The target is Protein MIX23 from the nematode Bursaphelenchus, and the binder is a nanobody. The site lies on helices of MIX23 and mixes charged, polar and hydrophobic side chains.

Target sequence: MSDVPPVDCLDLSDFQRVINKLRDLEDKVSLRLNCELPTYSFPKNAKEICERFQKELAEIRRQRLNVMYNCLRENQQFVNLRKDKEEGQPLLTTIMGNLRFIRNEETVDEIIRAQTDQTANERCKKAELNP

Starting nanobody: QVQLQESGGGLVQAGDSLRLSCAASGRTFSSSYMGWFRQAPGKEREFVAASGTIPYYADSVKGRFTISRNNAKNTVYLQMNSLKPEDTAVYYCVAIVKVYDESEDESRYVMYWGQGTQVTVSS

The two are predicted to dock like this:
Amino acid sequence: MSDVPPVDCLDLSDFQRVINKLRDLEDKVSLRLNCELPTYSFPKNAKEICERFQKELAEIRRQRLNVMYNCLRENQQFVNLRKDKEEGQPLLTTIMGNLRFIRNEETVDEIIRAQTDQTANERCKKAELNP
Amino acid sequence: QVQLQESGGGLVQAGDSLRLSCAASGRTFSSSYMGWFRQAPGKEREFVAASGTIPYYADSVKGRFTISRNNAKNTVYLQMNSLKPEDTAVYYCVAIVKVYDESEDESRYVMYWGQGTQVTVSS
Repeated sequence: MSDVPPVDCLDLSDFQRVINKLRDLEDKVSLRLNCELPTYSFPKNAKEICERFQKELAEIRRQRLNVMYNCLRENQQFVNLRKDKEEGQPLLTTIMGNLRFIRNEETVDEIIRAQTDQTANERCKKAELNP
Repeated sequence: QVQLQESGGGLVQAGDSLRLSCAASGRTFSSSYMGWFRQAPGKEREFVAASGTIPYYADSVKGRFTISRNNAKNTVYLQMNSLKPEDTAVYYCVAIVKVYDESEDESRYVMYWGQGTQVTVSS
């Protein structure tokens, strides 16, 4: 996660690229969990596998949510500095559109996280109860 | 490219049940999430329920609402039991679709919203 590139928060395409990469990483972690959890005669410790995956997932999400928070803050600061009653209305309109887009992406993220968590928790609970 | 049509809203009394439906048309979505948001007068939209691999609910509706899905019809349902006046809102269907972009070799999540259906629960 240390090599996630910097984000130009005023460039919505750049924001979207970084968020999509971090979502794809979460999806790959979830796929790997399915491959690594024992389904029958494996000697692996399901609890250890699940703890490793939860830590990995938390780090990906920390980075993704930080990007969303930082970009909301940057766009809001831009609006606050420029909401004088005069020139710059086309640019201000664009930045307010960025704010709406980022808030919608937070909504998408909440639903995706809920689905991943529910699935991962059920699989890990099942694996731990069947020692 | 995806159109969502809600139905089943109406006026009911507290304690009643109501079933909402939302049909998706256009692109077929085997790997999509469908769900419901609501917006009460003067409040922000809030999450209600989503269905993907398994159902997920907001705390305020757990135990009272049930989401289900008919993939053959691309339709999601929200069974709302034990309705309260606080459930009064416009209910919006949402679909979240994962689309693979070959040119970027990455996936994207796209969200589609319905027009909403009014649910009113009187005392």

All structures and binding outcomes here are computed by a model, not measured. Numbering is sequential along each chain and follows no antibody scheme. Each candidate mutates the best nanobody so far, called the parent sequence, and is compared with it.

What happens with I54K in CDR2 and K98R in CDR3?

Prediction: The candidate scores below the parent sequence. K54 keeps the backbone hydrogen bond to target Q115 and trades contact with target Q118 for a salt bridge to E122. R98 still pairs with target D27. These contacts don't explain the decline, and neither mutation can be singled out.

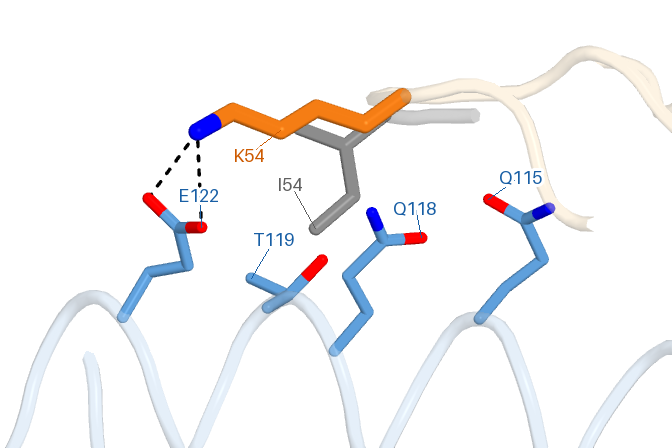
I54K beside target Q115, Q118 and E122, with the old side chain gray, the new one orange and target residues blue. These views use one predicted model apiece and draw its polar contacts as dashes; the text goes by what most predictions agree on, which may be fewer bonds.

How does Y109R, in CDR3, fare?

Prediction: It is a far poorer predicted binder. Y109 rests against target R23, V108 and I112 and hydrogen-bonds to D27, whereas the arginine cannot be placed reliably. A positive charge may be unwelcome between target R23 and the hydrophobic side chains.

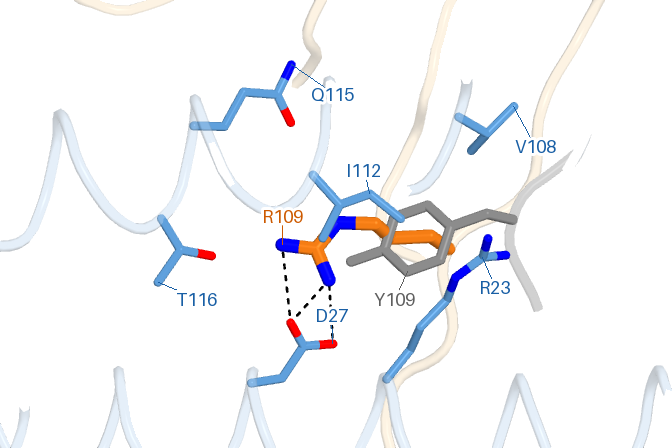
Y109R among target R23, D27, V108 and I112.

What about E106Y and R108K, both in CDR3?

Prediction: This pair scores above the parent sequence and is carried forward. Position 106 gives up its salt bridge to target K21, and the tyrosine lies across target R17, N20, K21 and D24. K108 touches target N20, as the arginine did. Elsewhere, binder Y56 reaches target I111, and binder Y109 gains a backbone hydrogen bond to target N20. The ring's broad contact is a plausible contributor, though the two mutations arrive together.

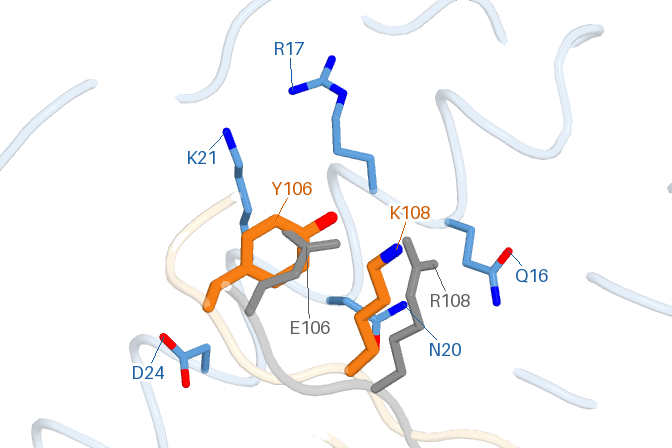
E106Y and R108K beside target R17, N20, K21 and D24.

What does T53Y in CDR2 do alongside Y106R?

Prediction: The result is about level with the parent sequence, which stays. Position 53 keeps its backbone hydrogen bond to target Q115. R106 covers target K21 and D24 but leaves R17 and N20, and some contacts elsewhere lapse. Arginine's long side chain may partly stand in for the ring.

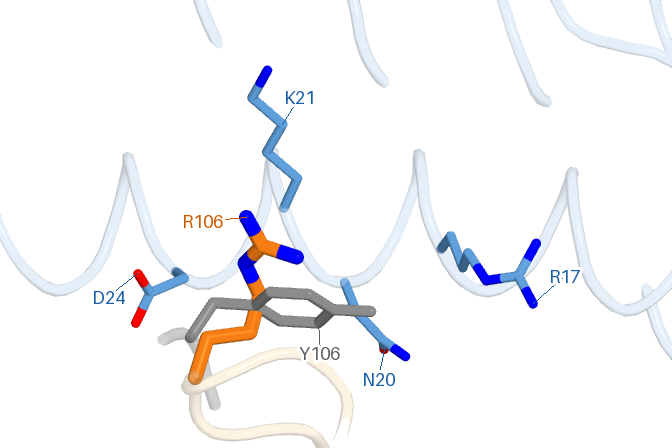
Y106R near target R17, N20, K21 and D24.

How about Y33D in CDR1, paired with Y106I?

Prediction: Together they make a poorer predicted binder. Y33 sits against target I111 and Q115, while D33 only hydrogen-bonds to Q115, and binder T53 and I54 lose their backbone bonds to that glutamine. I106 reaches just target N20 and D24. Reduced packing at either position could be responsible.

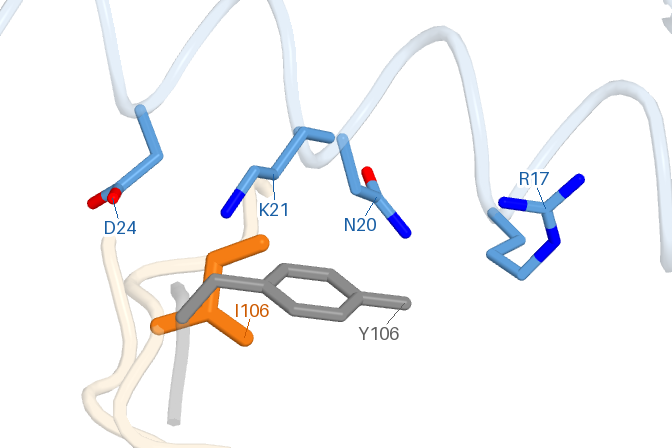
Y106I near target R17, N20, K21 and D24.

What if T53D is combined with Y106E?

Prediction: It scores below the parent sequence. D53 retains the backbone bond to target Q115, but the restored glutamate only grazes target N20, K21 and D24, and binder Y109 loses its backbone bond to N20. This fits a preference for broad contact at 106, although the new charge at 53 may matter too.

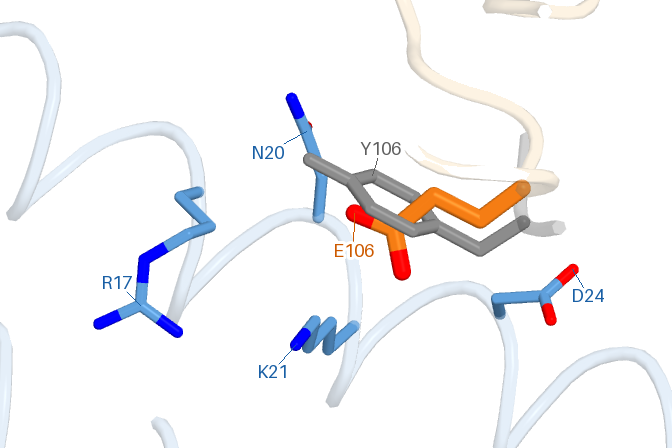
Y106E near target R17, N20, K21 and D24.

How does the interface respond to I96M in CDR3?

Prediction: The candidate is a poorer predicted binder. Methionine keeps isoleucine's contact with target V108 and adds I112. However, binder F37 parts from target T107, binder Y106 leaves target R17, and binder Y109 loses its backbone bond to target N20. The longer side chain may nudge the rest of the interface out of place.

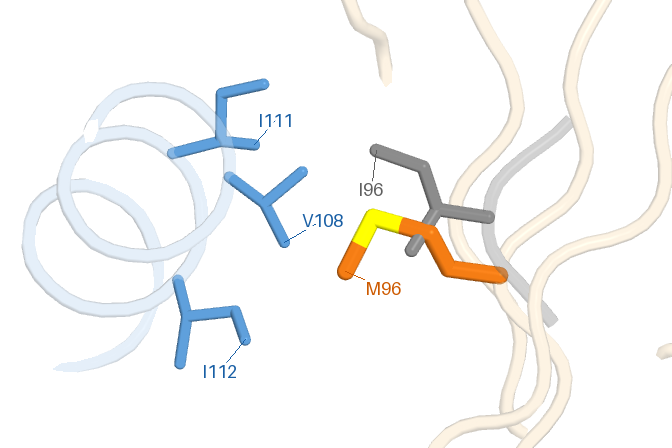
I96M beside target V108, I111 and I112.

What comes of Y109H?

Prediction: Histidine scores below tyrosine. It preserves the packing against target R23 and I112 and the backbone bond to N20, but the hydrogen bond to target D27 disappears, as does binder Y106's contact with target R17. The shorter side chain probably cannot match the reach of tyrosine's hydroxyl.

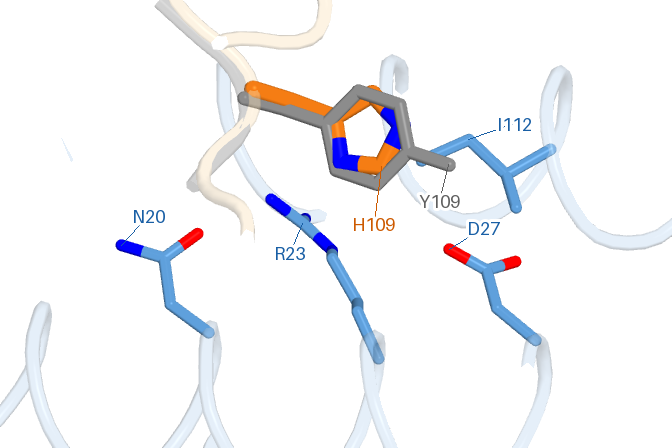
Y109H among target N20, R23, D27 and I112.

What does Y33W do in CDR1?

Prediction: It gives a poorer predicted binder. Tryptophan touches target Q115 but loses I111, and the backbone bonds from binder T53 and I54 to Q115 vanish. The larger ring may crowd the glutamine away from CDR2.

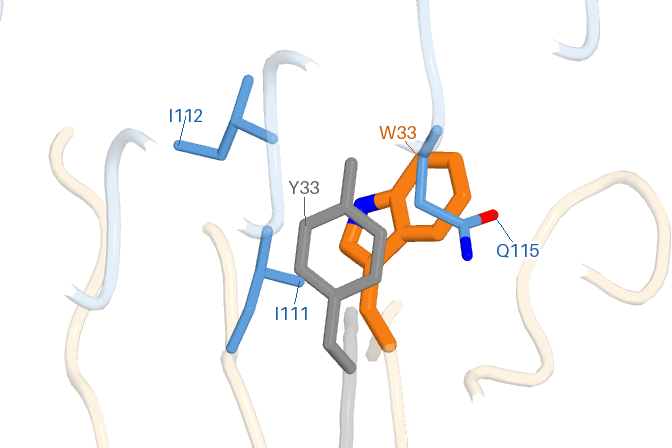
Y33W beside target I111, I112 and Q115.

How do A50F and I54Q, both in CDR2, compare?

Prediction: They score below the parent sequence. F50 contacts target I111, as alanine already does, while binder Y33 loses that contact, perhaps displaced by the new ring. Q54 stays against target Q118 but drops its backbone bond to Q115. Either mutation could carry the cost.

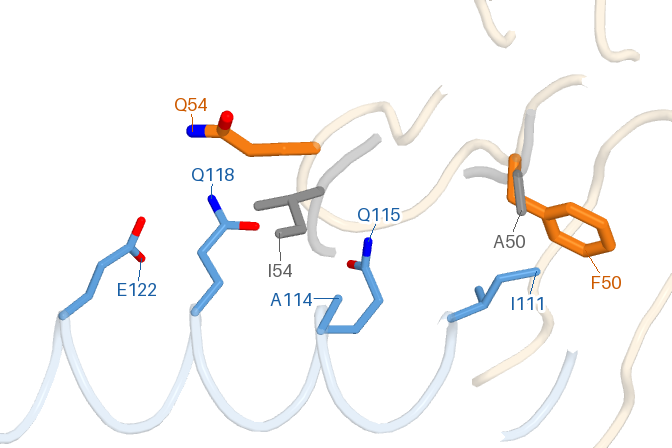
A50F and I54Q near target I111, A114, Q115 and Q118.

What follows from E104A and Y109S in CDR3?

Prediction: This candidate scores far below the parent sequence. Position 104 has no lasting contact with the target in either form. S109 keeps the backbone bond to target N20 but gives up R23, I112 and the hydrogen bond to D27. Losing the tyrosine is the likelier cause, given the other substitutions there, though E104A is not tested alone.

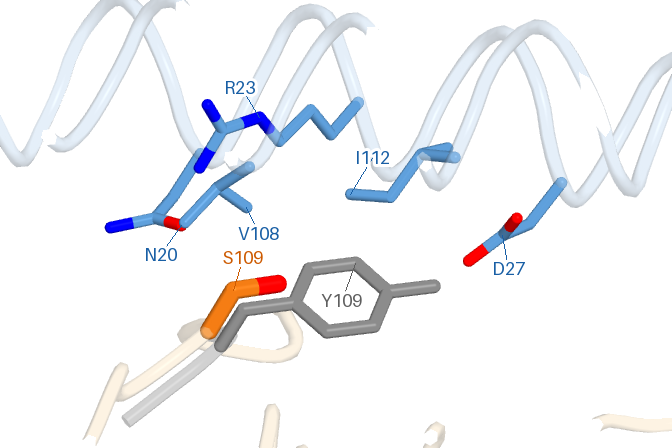
Y109S among target N20, R23, D27 and I112.

What happens with S107G, in the same loop?

Prediction: It is a better predicted binder and becomes the parent sequence. Serine only brushes target N20 and D24, whereas glycine makes a backbone hydrogen bond to D24. Binder K98 gains a salt bridge to the same aspartate, although binder Y106 lets go of target R17. Glycine allows backbone angles that other residues disfavor, which may let the loop settle closer to the helix.

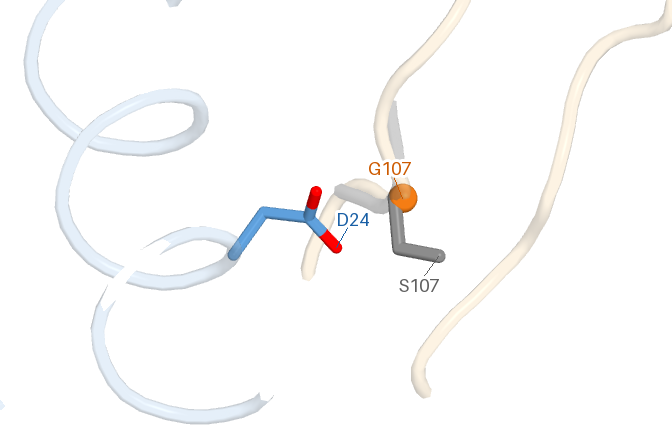
S107G next to target D24.

How does T53S fare in CDR2?

Prediction: It roughly ties with the parent sequence and is not kept. Serine retains the backbone bond to target Q115 and adds another hydrogen bond to it. An extra bond can bring little when it merely replaces one with water, which may be the case here.

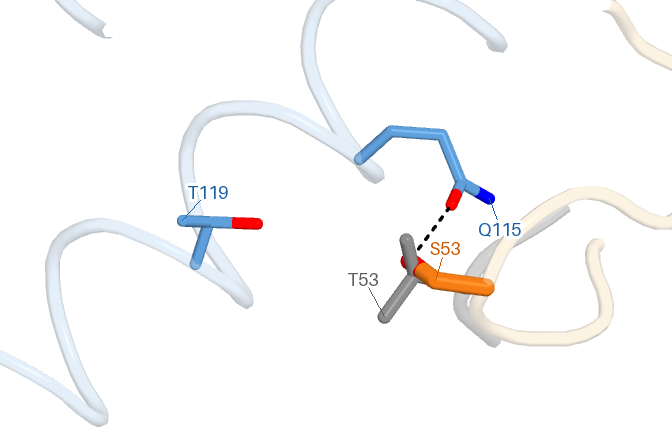
T53S beside target Q115 and T119.

What about Y33I in CDR1?

Prediction: Isoleucine scores above tyrosine, and the mutation joins the parent sequence. Position 33 shifts from touching target I111 and Q115 to touching I111 and I112, and binder framework residue E44 gains contact with target R100. A compact hydrophobic side chain seems to suit these isoleucines better than a bulky ring or a charge.

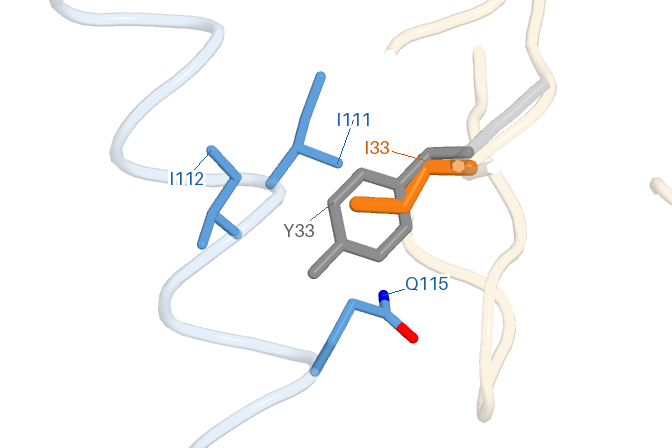
Y33I beside target I111, I112 and Q115.

What does D105W do in CDR3?

Prediction: Predicted binding is essentially unchanged, so D105 stays. The aspartate skims target D24 and K28, and tryptophan finds no steady contact, suggesting that this position is peripheral.

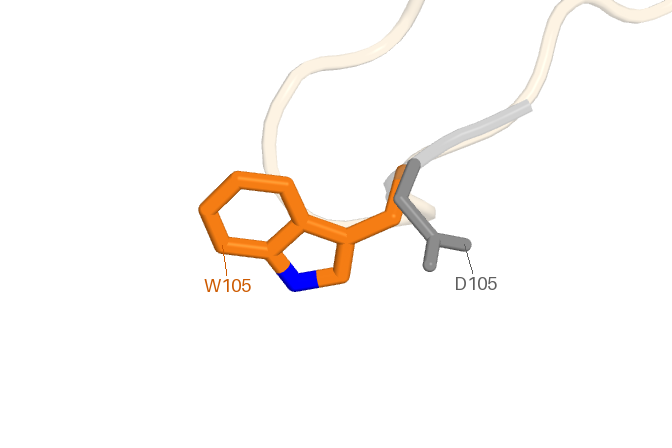
D105W, with no target residue close enough to be drawn.

How does Y100I, also in CDR3, compare?

Prediction: It comes out about even with the parent sequence and is not adopted. Tyrosine has only a glancing contact with target D24 and isoleucine has no persistent one, so there is apparently little to lose.

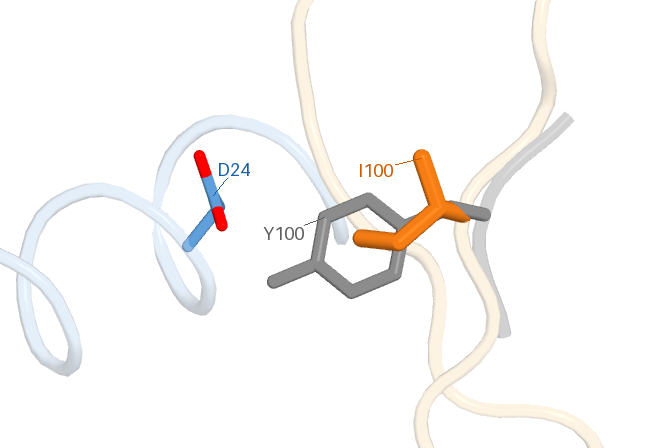
Y100I near target D24.

The best design carries Y33I, E106Y, S107G and R108K. It is a far better predicted binder than the starting nanobody, and its interface is modelled with confidence.

Final nanobody: QVQLQESGGGLVQAGDSLRLSCAASGRTFSSSIMGWFRQAPGKEREFVAASGTIPYYADSVKGRFTISRNNAKNTVYLQMNSLKPEDTAVYYCVAIVKVYDESEDYGKYVMYWGQGTQVTVSS

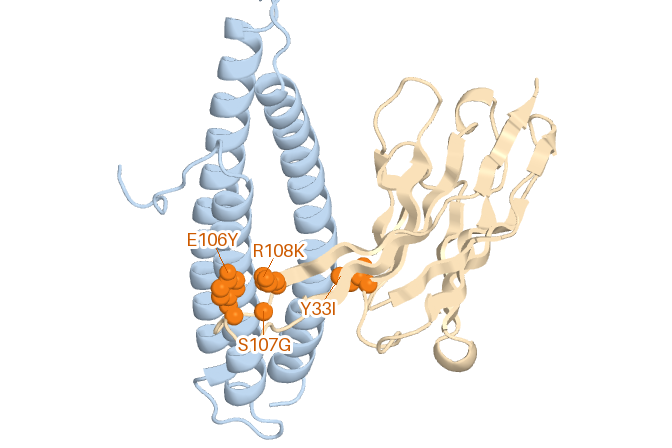
The whole final complex, with the target pale blue, the binder pale orange and the side chains that differ from the start as orange spheres.

On this target, the predictions favor close-fitting hydrophobic cover for V108, I111 and I112. The binder supplies it with I33, A50, I96 and M111, helped by F47 and Y56. Beside that patch, the backbone of binder residues 52 to 54 hydrogen-bonds to target Q115, and every candidate seen to lose any of those bonds scores lower.

Along the polar stretch from target N20 to D27, the predictions favor a broad side chain such as tyrosine at binder position 106, glycine at 107, and K98 pairing with target D24 and D27. Binder Y109 appears the hardest to replace, since it links the two regions, with its ring against target R23 and I112 and a hydrogen bond to D27.

The predictions argue against replacing Y109 or using tryptophan at 33 or methionine at 96. Paired mutations also cast doubt on acidic residues at 33 and 106, on bulk at 50 and on replacing I54, while the single mutations tried at 53, 100 and 105 make little difference.